# Tuning a nanobody against elongation factor 1-delta

The target was elongation factor 1-delta: MRIGRPKKPVLIAKSSILLVCKPWDDETDMAKLEECVRSVQADGLLWGTSKLVPVGYGIRKLQIACVVEDDKVGTDLLEEEITKFEDYVNPEWIAAFNKI

The starting binder was this nanobody: QVQLQESGGGLVQPGGSLRLSCAASGSISSILDTGWYRQAPGKQRELVAAILSSGGLKYADSVKGRFTISRDNAKNTVYLQMNSLKPEDTAVYYCTADLPREIGPYWGQGTQVTVSS

Structure prediction before any mutation:
Amino acid sequence: MRIGRPKKPVLIAKSSILLVCKPWDDETDMAKLEECVRSVQADGLLWGTSKLVPVGYGIRKLQIACVVEDDKVGTDLLEEEITKFEDYVNPEWIAAFNKI
Amino acid sequence: QVQLQESGGGLVQPGGSLRLSCAASGSISSILDTGWYRQAPGKQRELVAAILSSGGLKYADSVKGRFTISRDNAKNTVYLQMNSLKPEDTAVYYCTADLPREIGPYWGQGTQVTVSS
């Protein structure tokens, strides 16, 4: 059992997550969409780099990375907060990946 | 796993018509943005027509008024009605579809359309 773990400094378990946010159409202001996503703040959440990925039809998805502390931030929380920006983000098509 | 299968291509005379179909199969709940690209020999792939998830329609200028895109959501099938075909429409036509919660779009293998006298 894990009882009796060594008295070491606590390791903070973290994950690197890649979020993929999809606009409603090709007229969506993607800079504003990214601004909305980055406005989501939580203890243990750090936004990283991003890029716009063309997927055809004039549509671009926002791929944006973040690092989260596993005990504080989950992908469900991120998806829930991001989908509140209904004018920009298509809530049915947000994808999230959890690593580590 | 999702597969897109195009059908309906072939040889047709100028001024003729063809109807392309793209059937999506596999573990899918819905199709989001979807459409058709084409690629002629020696040319870059170009958008022909699309249905956006908003319901908006897009057409390349070269096909407006001649081509009509439509979909049947119950069958997960996308159609391209091509009328008044021209030799310049000769190409391999590819169906594409974007699906919920996936990073990349899916592509079919393509169907040849040849418009020649």

The target site combined strand residues, including V20, V55, I59, K61 and F97, with loops carrying K22, the acidic stretch D25, D26 and E27, and the aromatic W24, Y57 and W93. Numbering is sequential along each chain and follows no antibody scheme. Nothing was measured: all structures and outcomes were computed.

Each mutant was built on the running best, initially the starting nanobody, which the model could not place reliably on the target.

## L32R/D33M/I103W

The L32R/D33M/I103W mutant was predicted to leave the nanobody less able to bind. It made the first binding loop, CDR1, more positive and put a bulky ring in CDR3. With no reliable pose, contacts could not explain the loss.

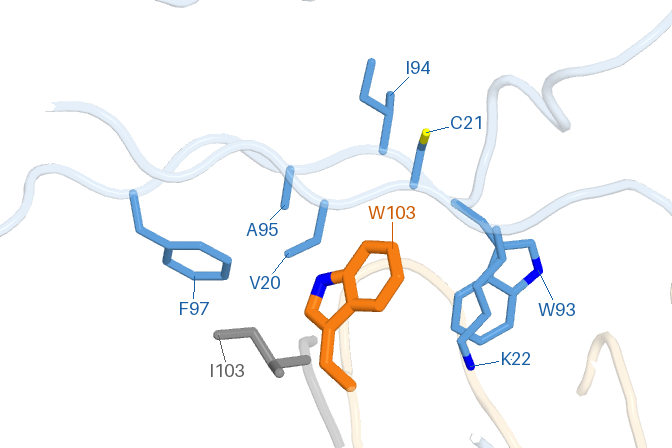
I103W is shown with the old side chain gray, the new one orange, and target residues including V20, W93 and F97 blue. Throughout, dashed lines are the polar contacts of just the one model drawn; only those that persist from model to model count as bonds in the text.

## D33K/L52Y/E102N

According to the structural model, D33K/L52Y/E102N decreased binding. The binder reversed a CDR1 charge, gained a phenol ring in CDR2 and lost a CDR3 acid, while its placement stayed uncertain.

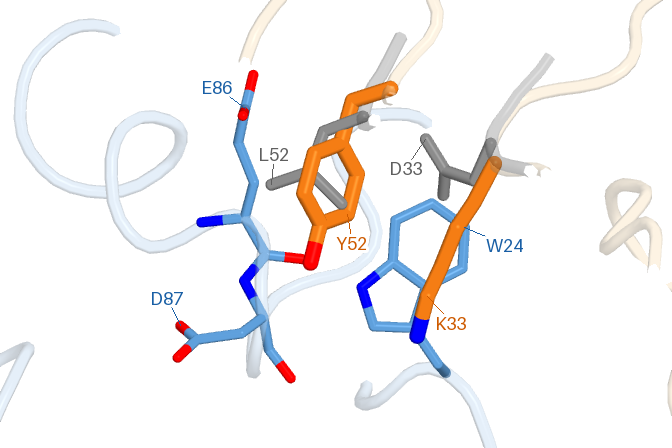
L52Y and D33K appear with target W24, E86 and D87, the old binder overlaid on the new pose.

## T34K/G35W/P100Y

As a variant of the running best, T34K/G35W/P100Y was a weaker predicted binder. All three side chains grew, and replacing glycine and proline may have altered the backbone, but no dependable complex emerged.

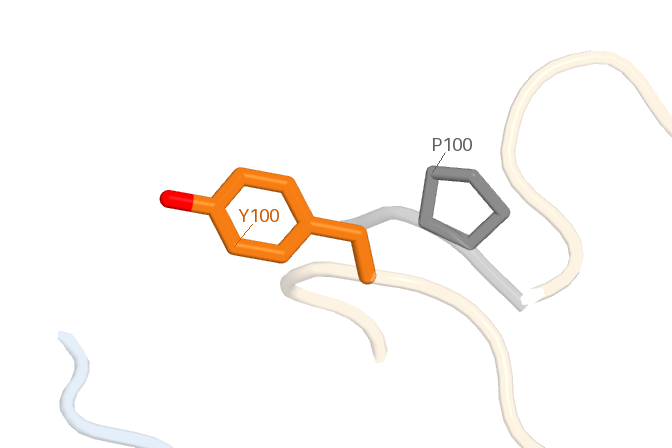
P100Y appears with the old binder overlaid on the new pose and no target residue near enough to draw.

## G35A/L52V/R101P

Versus the running best, G35A/L52V/R101P was expected to be the weaker binder. It added a methyl group in CDR1, shortened a CDR2 side chain and put a rigid proline in CDR3, without settling the pose.

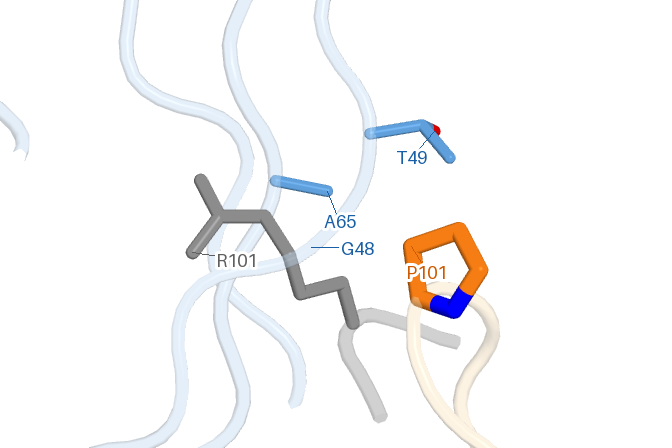
R101P appears with target G48, T49 and A65, the old binder overlaid on the new pose.

## T34Y/T96W/L99Y

The computed affinity of T34Y/T96W/L99Y came out about even with the running best. Three extra aromatic side chains did not define a binding position, and they were not kept.

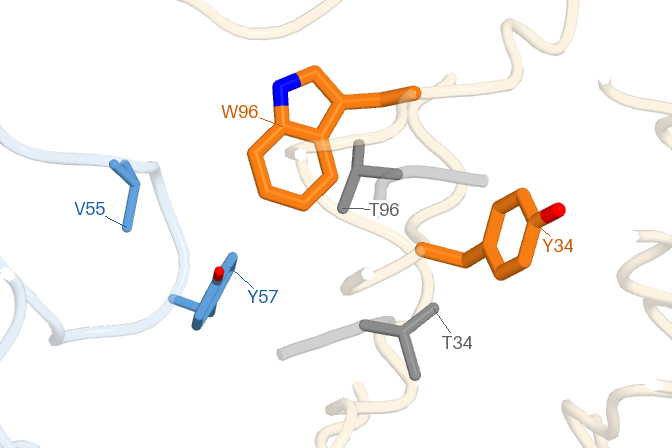
T96W and T34Y appear with target V55 and Y57.

## L32R/T96V/R101Y

With L32R/T96V/R101Y, modelled binding got worse. The binder gained an arginine in CDR1 and lost one from an increasingly hydrophobic CDR3. Its contacts were too uncertain to interpret.

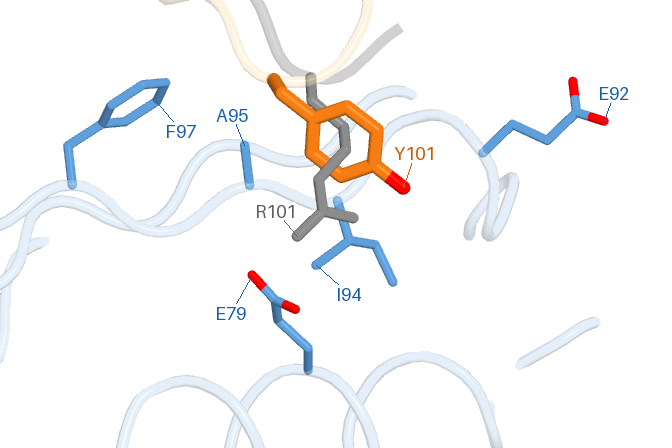
R101Y appears with target E92, I94 and F97.

## D33E/L99V/R101I

The D33E/L99V/R101I mutant was predicted to be less able to bind. It lengthened a CDR1 acid and put beta-branched side chains in CDR3, again with no trustworthy placement.

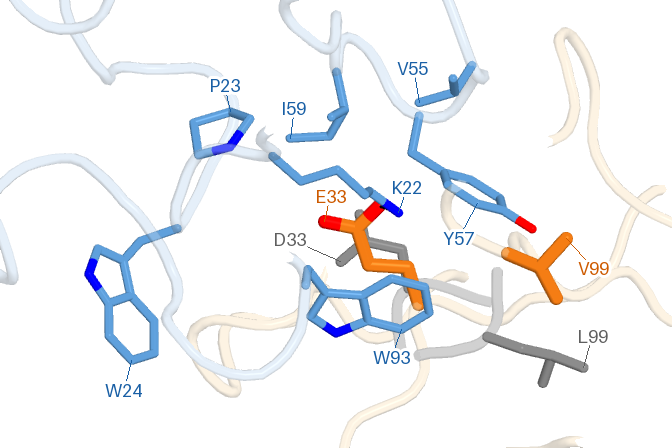
D33E and L99V appear with target K22, Y57 and W93.

## L32K/R101Y/I103V

In the structural model, L32K/R101Y/I103V reduced binding. Positive charge moved from CDR3 to CDR1 and binder position 103 lost a carbon, but the interface remained undefined.

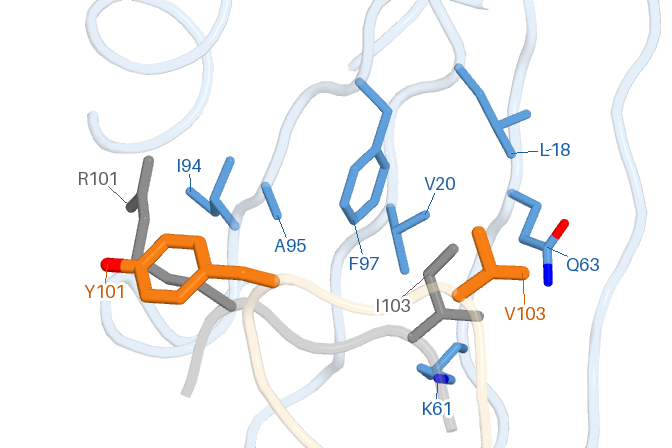
I103V and R101Y appear with target V20, K61 and F97.

## K58R/R101V/P105W

Built on the running best, K58R/R101V/P105W was computed to be a weaker binder. It preserved a positive charge in CDR2 and made CDR3 greasier. No firm pose offered an explanation.

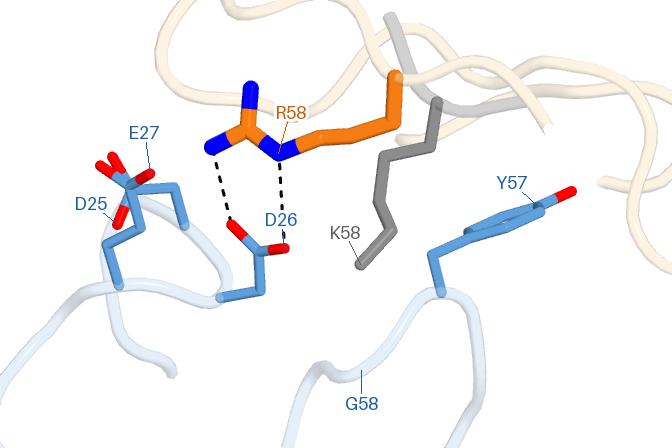
K58R appears with target D25, D26, E27 and Y57.

## R101Y/I103W

Against the running best, R101Y/I103W was predicted to be the weaker binder. Two added CDR3 aromatics left its placement unresolved, and the starting nanobody remained the running best.

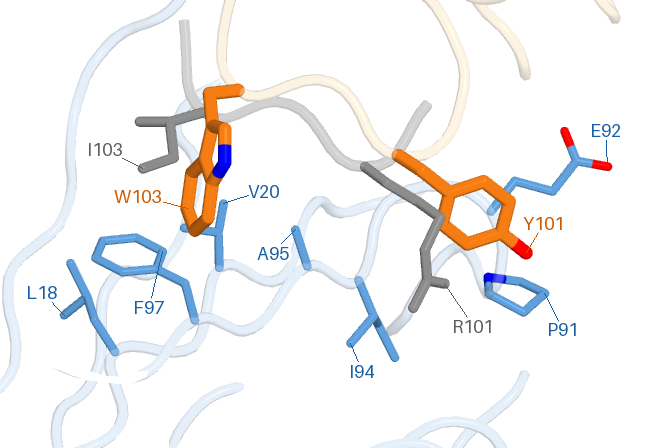
I103W and R101Y appear with target V20, E92 and F97.

## G56R/P105L

The predicted affinity of G56R/P105L came out far ahead, and this mutant became the running best. The complex now had a defined pose. In CDR2, binder R56 formed salt bridges with target D26 and E27 and lay against E27. In CDR3, binder L105 rested on target V55 and Y57.

Both matches made chemical sense: a long cation met an acidic loop, and a hydrophobic side chain covered nonpolar surface. Because the changes arrived together, neither could be credited alone.

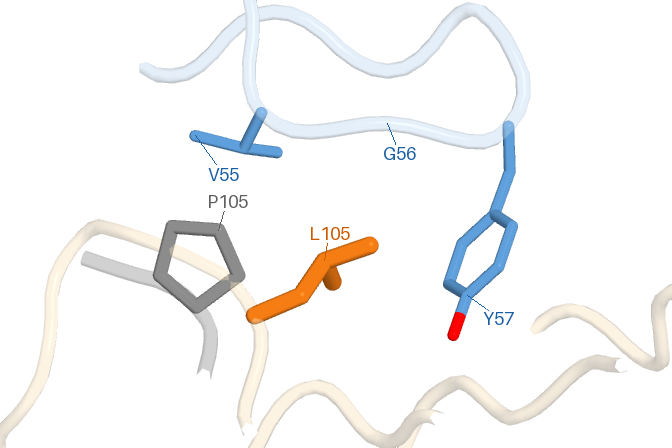
P105L appears with target V55, G56 and Y57.

## L52D/S54M/E102Y

When it came to L52D/S54M/E102Y, modelled binding got worse, and the changes were dropped. Binder L52 had nestled against target D25, D26, Y57 and I59, whereas D52 only grazed target W24. Binder M54 still touched target W24 but lacked serine's hydrogen bonds to target W24 and D25. Binder Y102 lost the backbone hydrogen bond to target K61.

An aspartate beside the acidic loop was plausibly repelled, which might also explain why binder R56 lost its salt bridge to target D26.

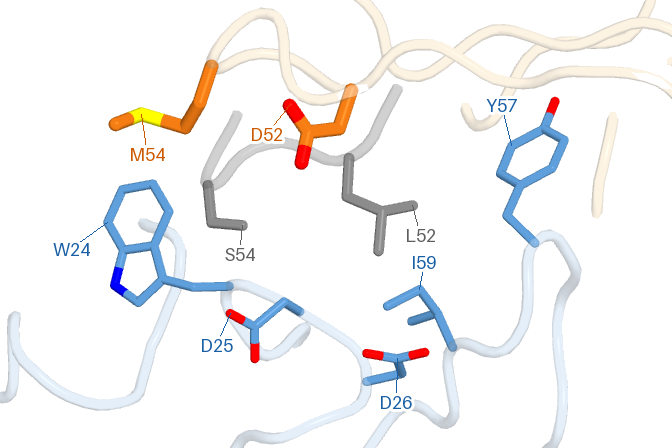
L52D and S54M appear with target W24, D25, D26, Y57 and I59.

## L32Y/T34M/R101Y

The L32Y/T34M/R101Y mutant was expected to bind less well and was set aside. Binder Y32 kept leucine's contact with target W93 but lost target E92. Binder M34, like threonine, hardly reached target Y57, while binder Y101 settled on target A95, where arginine had only brushed target W93 and F97.

Despite gains elsewhere, CDR2 lost packing against target I59 and hydrogen bonds to target K22 and W24, suggesting that the changes disturbed a loop they did not alter directly.

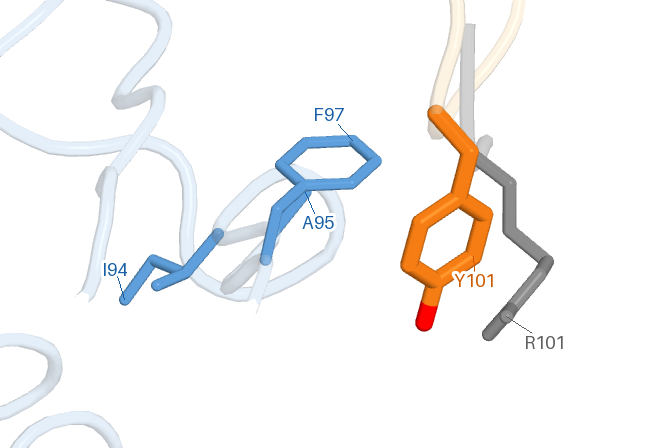
R101Y appears with target I94, A95 and F97.

## D33E/T34L/P100L

According to the model, D33E/T34L/P100L sharply decreased binding, so the running best stood. Binder D33 had formed a salt bridge with target K22; E33 lost it while still touching target Y57. The new leucines, like their predecessors, made only glancing contact, and binder L52 came away from target D26 and I59.

Glutamate's extra carbon may have misplaced the charge, although no mutant isolated that change. Target K22 paired with binder D98 instead.

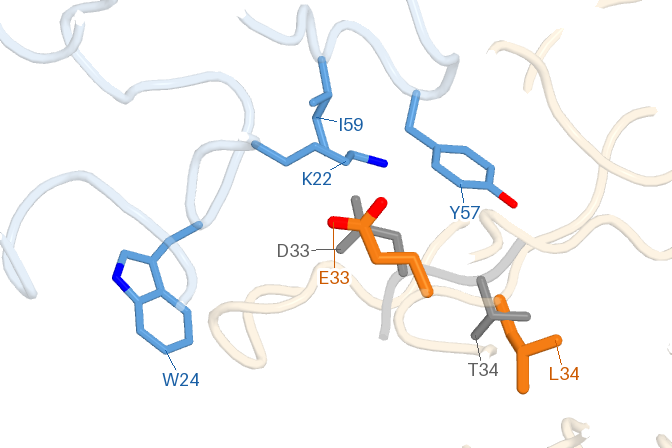
D33E and T34L appear with target K22, W24, Y57 and I59.

## G104E/L105V

As a variant of the running best, G104E/L105V was a far weaker predicted binder and was discarded. Binder V105 still met target V55 but lost leucine's contact with target Y57. Binder E104 scarcely reached target K61, where glycine had made no steady contact. Backbone hydrogen bonds from binder G35 to target Y57 and binder S54 to target W24 also disappeared.

Valine was perhaps too short to span the patch, and losing glycine may have restricted CDR3's shape.

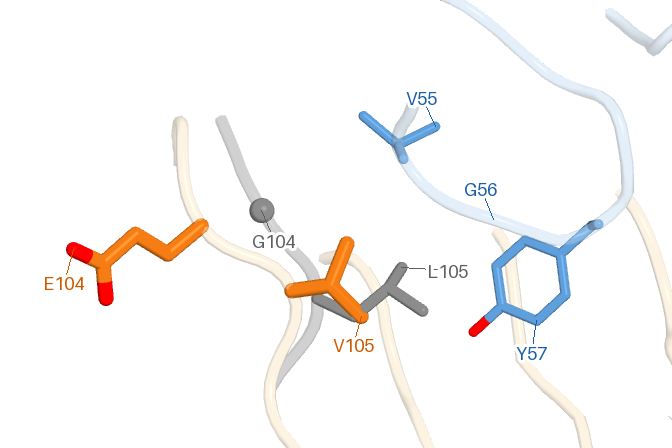
L105V and G104E appear with target V55, G56 and Y57.

## L32I/L52F/S54H

Versus the running best, L32I/L52F/S54H was predicted to be the stronger binder, and all three changes were carried forward. Binder I32 retained target E92 and W93 as neighbours, and binder F52 retained target D25, D26, Y57 and I59. Binder H54 kept serine's packing and its hydrogen bond to target D25, but not the backbone bond to target W24.

Elsewhere, binder R56 gained a salt bridge to target D25 and binder I103 met target W93, while hydrogen bonds to target K22 and Y57 were lost. The larger CDR2 rings may have fitted more snugly, but the contacts singled out no one change.

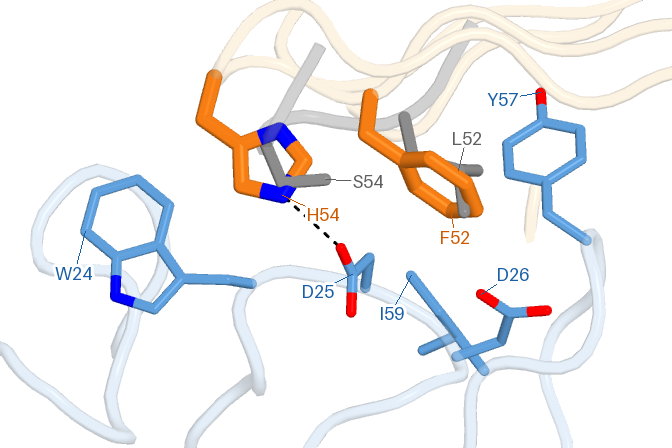
L52F and S54H appear with target W24, D25, D26, Y57 and I59.

## I32V/R56N/D98K

The computed affinity of I32V/R56N/D98K came out far behind, and the changes were not kept. Binder N56 offered a hydrogen bond to target D25 in place of arginine's salt bridges across the acidic loop. Binder K98 lay against target V55 and W93, giving up aspartate's salt bridge with target K61. The smaller binder V32 lost target E92 and only skimmed W93. Lost charge pairing was a likely cause, though poorer packing could have contributed.

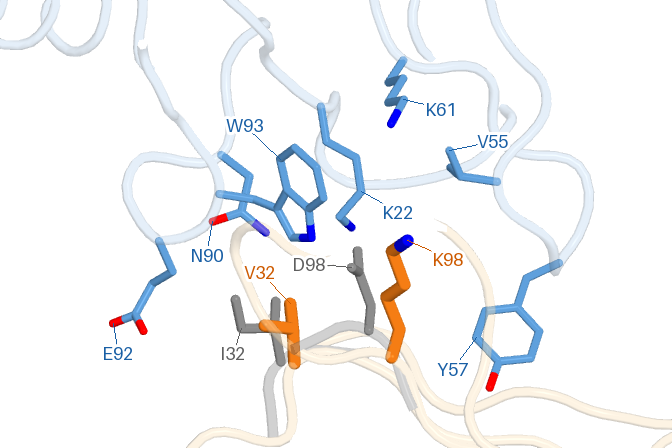
D98K and I32V appear with target K22, V55, K61, E92 and W93.

## The overall best design: L32I/L52F/S54H/G56R/P105L

This design was predicted to bind far better than the start: QVQLQESGGGLVQPGGSLRLSCAASGSISSIIDTGWYRQAPGKQRELVAAIFSHGRLKYADSVKGRFTISRDNAKNTVYLQMNSLKPEDTAVYYCTADLPREIGLYWGQGTQVTVSS

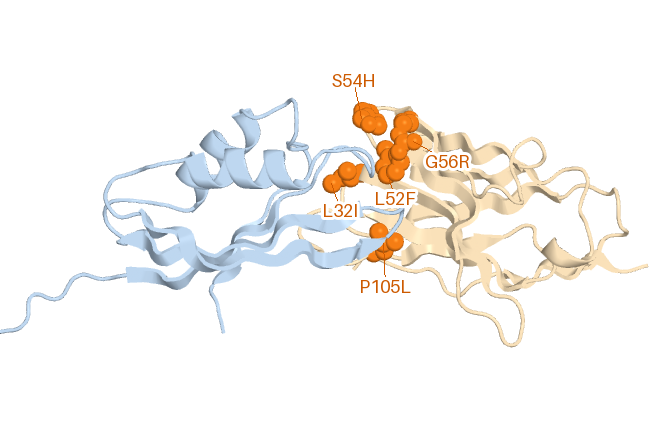
The whole complex shows the target in pale blue, the binder in pale orange, and the side chains of L32I/L52F/S54H/G56R/P105L as orange spheres.

## What this target wants from a binder

The predictions favored complementary charges: binder R56 and K58 against the target's acidic loop, and binder D33 and D98 against target K22 and K61 respectively. They also favored enclosing target Y57 with the aromatic and aliphatic binder residues Y37, L47, A50, F52 and L105. Hydrophobic binder I32 and I103 covered target W93, polar binder S53 and H54 supplied hydrogen bonds, and CDR3 made backbone hydrogen bonds with target Y57, K61 and W93.

Since every mutant combined changes, the cautions are inferences. In the binder, the predictions argued against an acid at 52, losing the positive charge at 56, reversing the charge at 98, replacing D33 even with glutamate, and shrinking 32 or 105 to valine. Every mutant that replaced R101 also fell behind, for reasons its slight contacts did not explain.